The target is an HTH hxlR-type domain-containing protein from Alphaproteobacteria.

Target sequence: MTYQPKRAPLEPCPVEEVLSIIGGKWKARILLLTSLGHETFSALGKMLPDAPDQVLATQLKALVDDGMLTKSAPTSVNGAGARYALTTDGQSMMTLLDSISDWGMARLEAKGHGWIPPGEKAA

Starting antibody Fv, numbered sequentially along each chain: VH: EVQLEQSGAELMKPGASVKISCKATGYGSSILHAEWIKQRPGHSLEWIGEIIAFLGRAYYNEKVKGKVTFTADASSNTAYMQLSSLTSEDSAVYYCARRASRREYWGQGTTLTVSS VL: DIELTQSPATLSVTPGDSVSLSCRASQSVGKGLHWYQQKSHESPRLLIKYADQLLSGIPSRFSGSGSGTDFTLSINSVETEDFGVYFCQQSKDIPKTFGGGTKLDIK

Predicted starting complex, target first:
């Protein structure tokens, strides 16, 4: 028997890998908005007004580091903001998020919550 | 392939309200999202806003705030746009679209005519 | 809001001519400028995204160029199917905005 430490490392969990990439309040929202063509910091900020700019920047950096987005450099001296675009892996992640959203929506409807735009409530 | 089918033409009187539908069908249509675009005769296109089911949110152009309400029905994969307090300036063709970064789908348009 | 100014308002040409359509933004949009074609009684059709990326299925006679505030849609050797109205649209910021359009007419 080899020595076993008092605290064994946890084995990798594929689901935990996915959650580490998309977990939290903002990352799934950013990926969705990017997939819908909102690819600049300015547009994302307006679409996610509850995210402070520093938080949005941190979340975008994390998604780039995790390989979900690419960040293109500004194209002119006039400060054309960087563009964040889905990678092939990012597009694959959106397929998973579609399925997660379908499941979550069906569950909310079964609880009587229905889909509600801001300021409205389903009957 | 996603297809967007809009409700038919509407003839309305000033002061009324109207609700235009946009039903998504086809392969890959599972996330309900719709943008709404207005085009008055001889005018350019105007972005009205969008509804995003995943976020539970609707986003409106400030120019139409108070005029327009977006709703959706996930079970029928249908988005709706309601216009209230109609005036002749609301007479236009209204398009729904799903304009994602990789693919775009447009409905056929719904003609709204507001006249006394 | 970011204003897009298109010129000329109307352009009359004979099939076979080559043309350029202009779109100018009120502030920089980087490469976030897109070109649509709309034929009579039809929905708009996306031709070019991000200034210069031609969509699949669009004829190679169409091309786009520019960045920042000045953009051009070029059509080499116009064909009869190309007549209609062309709009530019920016995606840098919300609200998304469209130019006033350029009508491409047969001479």
């Amino acid at each position: 028997m080899t020595y076993q430490p008092k605290r064994a490392p946890l084995e990798p969990c594929p689901v935990e890998e996915v959650l580490s990439i998309i977990g939290g309040k903002w990352k799934a929202r950013i990926l969705l908005l990017t997939s819908l063509g909102h690819e600049t910091f300015s547009a994302l900020g307006k679409m996610l007004p509850d995210a402070p700019d520093q938080v949005l920047a941190t979340q975008l950096k994390a998604l780039v580091d995790d390989g979900m987005l690419t960040k293109s450099a500004p194209t002119s001296v006039n400060g054309a903001g960087a563009r964040y675009a889905l990678t092939t892996d990012g597009q694959s992640m959106m397929t998973l998020l579609d399925s997660i959203s379908d499941w979550g929506m069906a569950r909310l409807e079964a609880k009587g919550h229905g889909w509600i735009p801001p300021g409205e409530k389903a009957a | 392939e996603v297809q967007l089918e809009q409700s038919g033409a509407e003839l309305m009187k000033p002061g009324a309200s109207v609700k235009i539908s946009c039903k998504a069908t086809g392969y890959g249509s599972s996330i309900l999202h719709a943008e709404w675009i207005k085009q008055r005769p001889g005018h350019s296109l105007e972005w009205i806003g969008e509804i995003i089911a995943f976020l539970g949110r609707a986003y409106y152009n400030e120019k139409v705030k108070g005029k327009v309400t977006f709703t959706a029905d996930a079970s029928s994969n249908t988005a709706y746009m309601q216009l209230s307090s109609l005036t002749s300036e609301d007479s236009a063709v209204y398009y729904c679209a799903r304009r994602a970064s990789r693919r775009e789908y447009w409905g056929q348009g719904t003609t709204l005519t507001v006249s006394s | 809001d970011i204003e897009l100014t298109q010129s000329p308002a109307t352009l009359s040409v004979t099939p076979g001519d080559s043309v350029s359509l202009s779109c100018r933004a009120s502030q920089s949009v980087g490469k976030g400028l897109h070109w649509y074609q709309q034929k009579s009684h039809e929905s708009p059709r996306l031709l070019i995204k991000y200034a210069d990326q031609l969509l699949s299925g669009i004829p190679s006679r169409f091309s786009g160029s520019g960045s920042g505030t000045d953009f051009t849609l070029s059509i080499n050797s116009v064909e009869t199917e190309d007549f209609g109205v062309y709009f530019c649209q920016q995606s840098k910021d919300i609200p998304k905005t469209f130019g006033g359009g350029t009508k491409l007419d047969i001479k």

Nothing here comes from a lab: every structure is computed, and every effect is judged from the prediction.

We begin with heavy A100R + light K96R, which is predicted to be helpful. Heavy A100 only grazes target S35 and L36. The arginine hydrogen bonds to S35, rests on L36 and forms a salt bridge with target D98. Light K96 also makes little contact, while its replacement hydrogen bonds to target H38 and the backbone of L36 and G37. Arginine's long reach and multiple donors plausibly suit both sites. The pair becomes our incumbent, the design to beat.

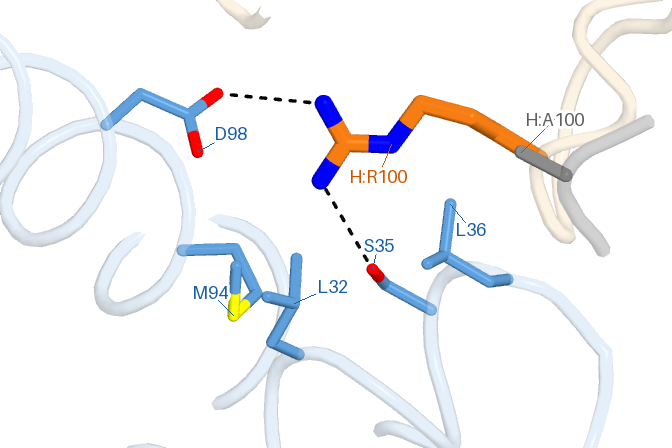
Heavy A100R near target S35, L36 and D98, with the old side chain gray, the new one orange and target residues blue. The close-ups each come from a single predicted structure, whose polar contacts are dashed; the discussion ignores those that don't recur across predictions.

Next, heavy I52V + light S91A scores above the incumbent and is carried forward. Valine leans on target L36 as isoleucine did, and light position 91 still just brushes target G37. Both side chains get smaller, but the contacts do not explain the gain.

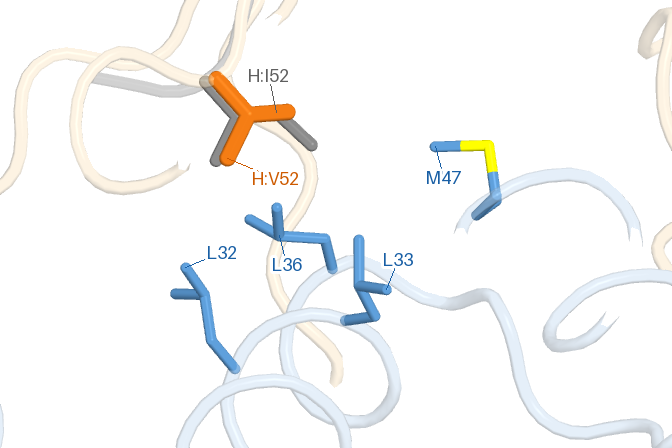
Heavy I52V beside target L32, L33, L36 and M47.

Heavy H33N + heavy G56N + light I94L is computed to be neutral. Heavy N33 keeps the contact with target L36. Heavy N56 hydrogen bonds to the backbone of target I116, where glycine only skimmed W115. Light L94 retains target K46 and M47 and adds H38. However, heavy Y59 and light R96 each lose a hydrogen bond to the target backbone, so gains and losses may cancel. The incumbent stays.

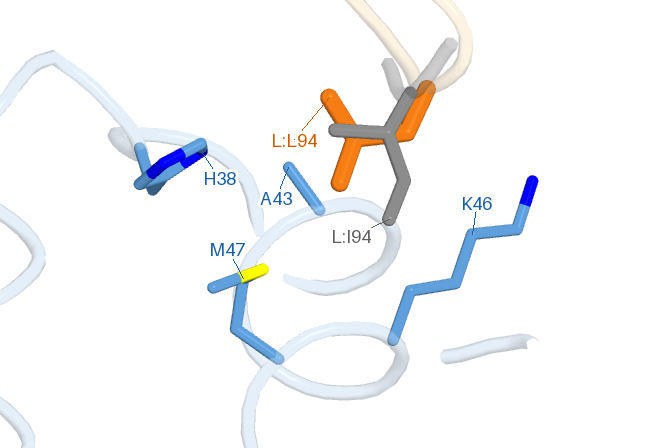
Light I94L among target H38, A43, K46 and M47.

With heavy R99Y + light Q53E, the prediction is again level with the incumbent. The tyrosine lies against target L36 and G37, improving on the arginine's faint contact, and the glutamate forms a salt bridge with target R83. But light K49 now sits near that same positive charge, and light R96 loses its bond to the target L36 backbone. These costs may offset the new contacts, and neither mutation is kept.

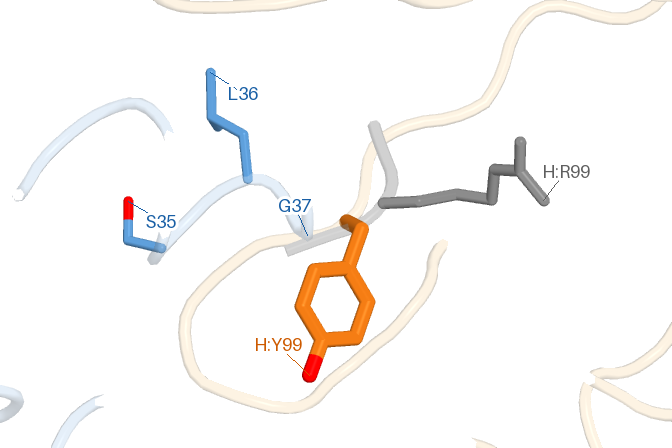
Heavy R99Y next to target S35, L36 and G37.

Heavy R57L + light Q53E is predicted to be harmless, though no improvement. Heavy R57 touches target P49 and pairs with D50; leucine gives up both for hydrophobic contact with target L33. Light E53 again pairs with target R83, perhaps compensating for the lost salt bridge. We keep the incumbent.

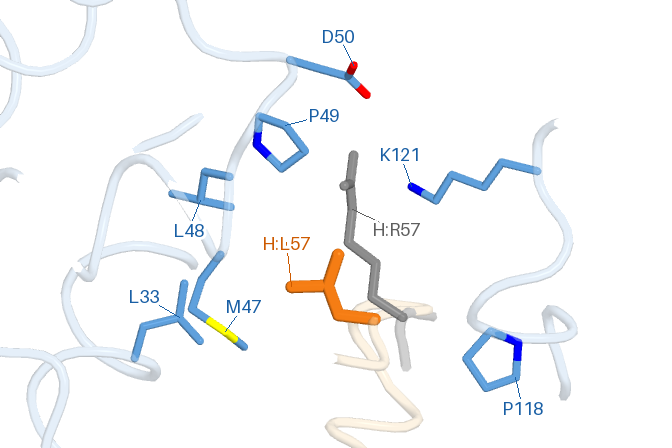
Heavy R57L with target L33, M47, P49 and D50.

Now take heavy Y59V + light Y50E + light I94D, which scores far below the incumbent. Valine still touches target M47 but cannot make the tyrosine's hydrogen bond to its backbone. Light Y50 hydrogen bonds to target E39 and leans on R83, whereas glutamate sets one negative charge beside another. Aspartate at light 94 loses target K46 and M47, and the pose shifts. Charge repulsion and lost hydrophobic cover could both contribute.

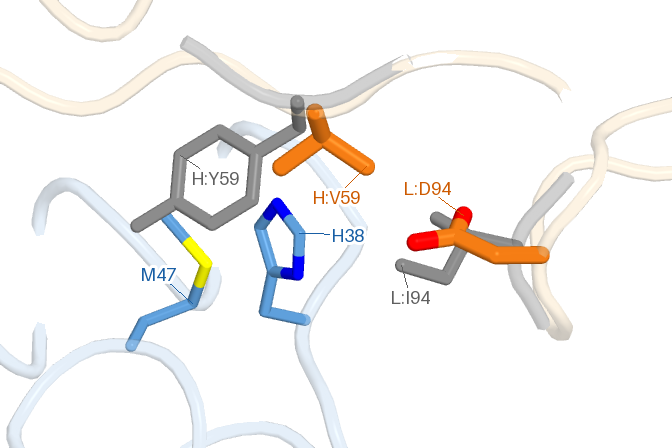
Light I94D and heavy Y59V near target H38 and M47, with the old binder laid onto the new pose.

Heavy S30Y + heavy R57G + heavy Y59H is computed to be strongly unfavorable. In the incumbent, these positions hydrogen bond to target D102, pair with D50 and hold M47, respectively. The variant has no reliable placement on the target, so we cannot read new contacts. Disturbing three polar anchors at once may simply be too much.

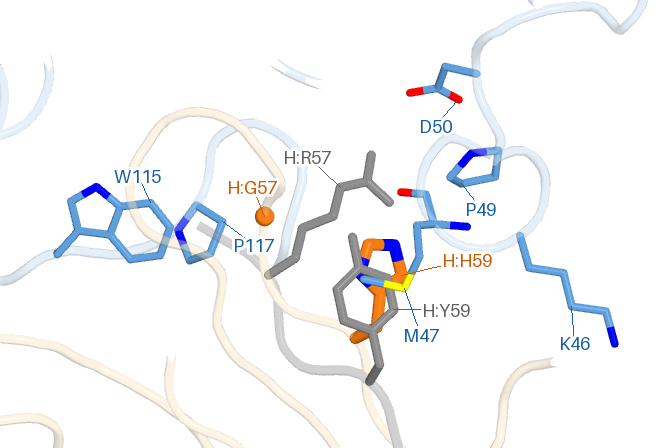
Heavy R57G and heavy Y59H with target K46, M47, P49 and D50.

The step heavy G56N + light K92E + light I94L is predicted to be helpful. Light 92 keeps its backbone hydrogen bond to target T40, and as glutamate it also nestles against T40 and forms a salt bridge with R83. Heavy N56 rests on target I116, and light L94 covers target H38, K46 and M47. The pose shifts, with heavy Y59 exchanging its backbone hydrogen bond for contact with target K46, and light R96 losing its bond to H38. The other two mutations were neutral alongside heavy H33N, so the charge reversal is a tempting explanation, but it is never tested alone. All three enter the incumbent.

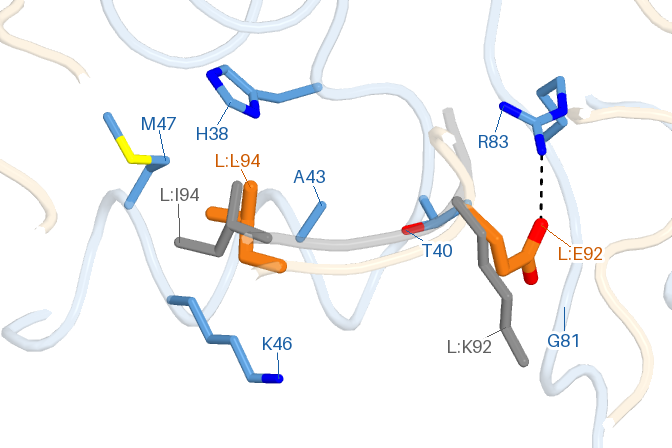
Light I94L and light K92E beside target H38, T40, K46, M47 and R83.

For heavy A53L + heavy Y59Q, the computed effect is very unfavorable. Leucine touches target W115, as alanine already did. Glutamine keeps target M47 but loses K46, whose long aliphatic stem probably suits a flat ring. Farther away, heavy I31 leaves target L32 and D98, and heavy R100 loses its hydrogen bond to S35. Both mutations are dropped.

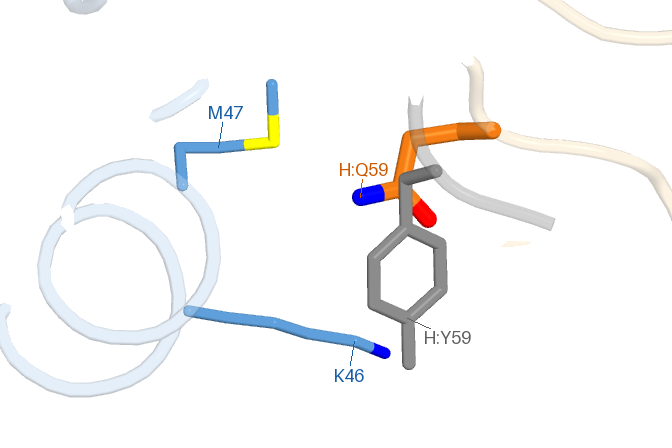
Heavy Y59Q beside target K46 and M47.

Heavy I31V + heavy R57L + heavy R99Y scores below the incumbent. Isoleucine sits against target L32 and D98, while the shorter valine only grazes D98 and S101. Heavy L57 again trades target D50 for L33, and heavy Y99 adds target G37 to L36. Those two were each tolerated earlier, which casts suspicion on the valine, although they then had light Q53E as a partner and a different incumbent.

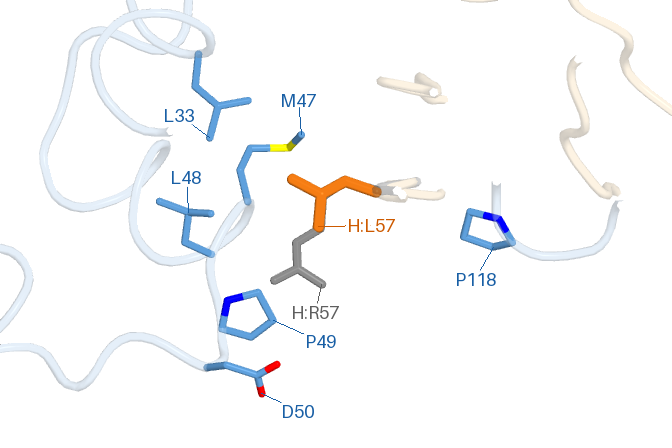
Heavy R57L near target L33, M47, P49 and D50.

Heavy E50L + heavy N56L + light R96K is predicted to be very harmful. Heavy E50 hydrogen bonds to target H38; leucine cannot, and touches M47 instead. Heavy L56 loses target I116 and merely skirts G114, P117 and P118. Light 96 makes only faint contact before and after. With heavy R102 also losing its salt bridge to target E39, and light E92 its bond to T40, the polar network around this target loop appears to loosen.

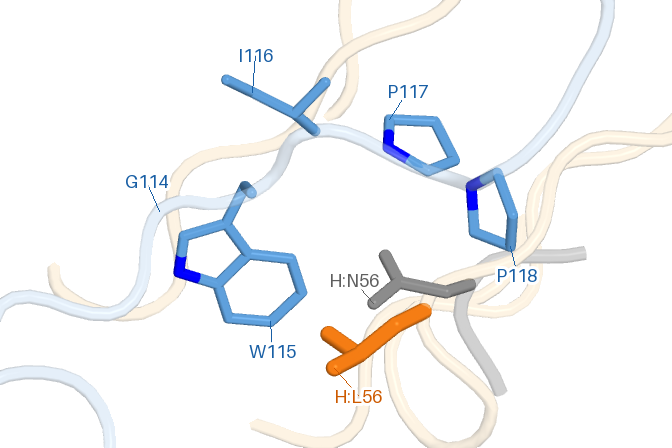
Heavy N56L along target G114, W115, I116, P117 and P118.

We turn to heavy H33V + heavy R99Y + light L94Y, which falls far below the incumbent in the prediction. Heavy V33 keeps target L36, and heavy Y99 spreads over target S35, L36 and G37. But tyrosine at light 94 hardly reaches target K46 and M47, losing leucine's close fit and backbone hydrogen bond. The pose shifts, and heavy I31 and V52 lose target L32 and L36. The ring may be too bulky for this site.

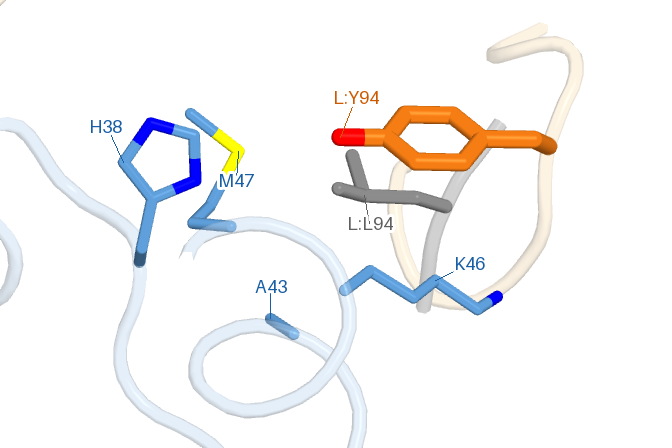
Light L94Y among target H38, A43, K46 and M47.

Heavy Y59H + light L94A is computed to be highly unfavorable. Histidine holds target M47 but not K46, and alanine makes no stable contact at all where leucine touched three residues. The pose moves here too. Both mutations take cover away from the same K46 and M47 patch, a likely reason for the drop.

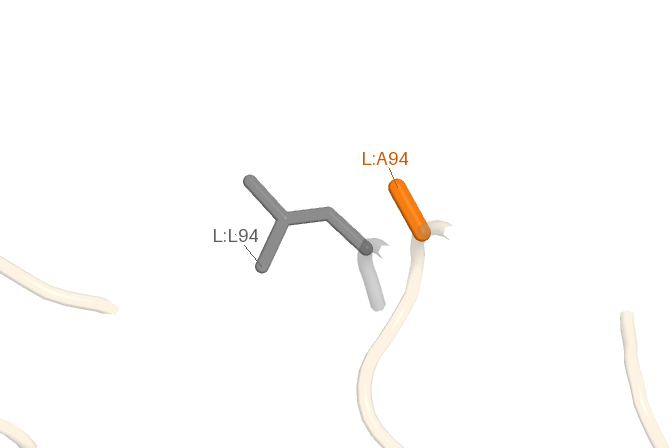
Light L94A, with the old binder laid onto the new pose and no target residue close enough to draw.

Heavy A53Y + light L94N is predicted to be harmful. Tyrosine adds target M105 to alanine's contact with W115. Asparagine preserves the backbone hydrogen bond to target K46 but loses leucine's packing on H38, K46 and M47, and heavy Y59 slips off K46. That bond alone seems unable to replace a hydrophobic side chain, though the added tyrosine could share the blame.

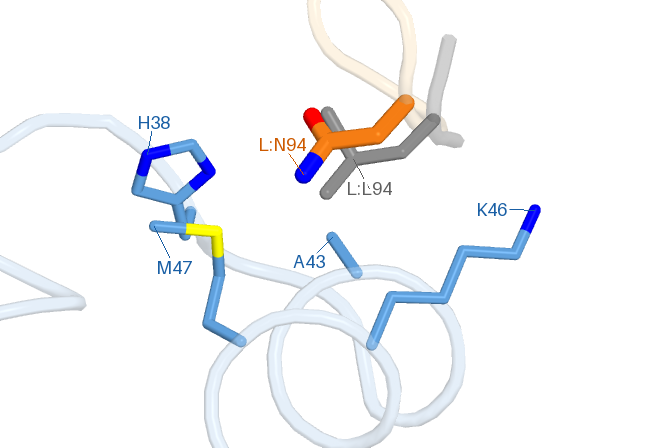
Light L94N beside target H38, A43, K46 and M47.

The best design is therefore the incumbent carrying heavy I52V + G56N + A100R and light S91A + K92E + I94L + K96R. It scores far above the start, with a confidently predicted interface.

Its sequence: VH: EVQLEQSGAELMKPGASVKISCKATGYGSSILHAEWIKQRPGHSLEWIGEIVAFLNRAYYNEKVKGKVTFTADASSNTAYMQLSSLTSEDSAVYYCARRRSRREYWGQGTTLTVSS VL: DIELTQSPATLSVTPGDSVSLSCRASQSVGKGLHWYQQKSHESPRLLIKYADQLLSGIPSRFSGSGSGTDFTLSINSVETEDFGVYFCQQAEDLPRTFGGGTKLDIK

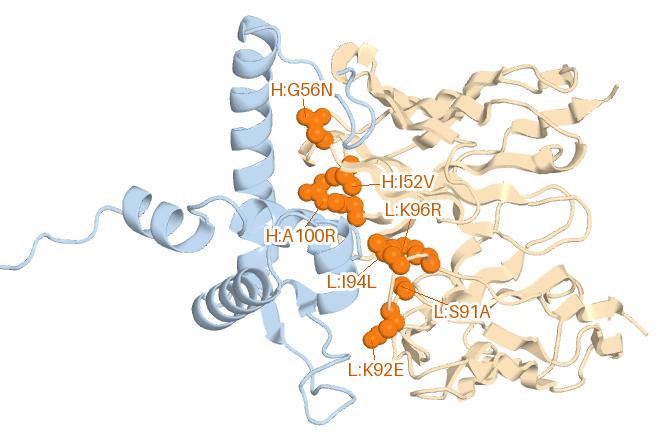
The final complex, target pale blue and binder pale orange, with side chains that differ from the start as orange spheres.

So what does this target want? The predictions favor hydrophobic cover for target L32, L33 and L36, supplied by heavy I31, V52, F54 and L55. Over target K46 and M47, they favor tyrosine at heavy 59 and leucine or isoleucine at light 94. Around these patches they favor matched charges: heavy R100, R57 and R102 facing target D98, D50 and E39, and light E92 and D93 facing target R83 and K46. Hydrogen bonds complete the fit, from heavy E50 to target H38, heavy S30 to target D102 and light Y50 to target E39.

They disfavor designs that replace heavy Y59, put a tiny, polar or aromatic residue at light 94, enlarge heavy A53, remove the glutamate facing target H38, or set an acid beside target E39. Since every mutation came with others, these preferences are inferences from combinations.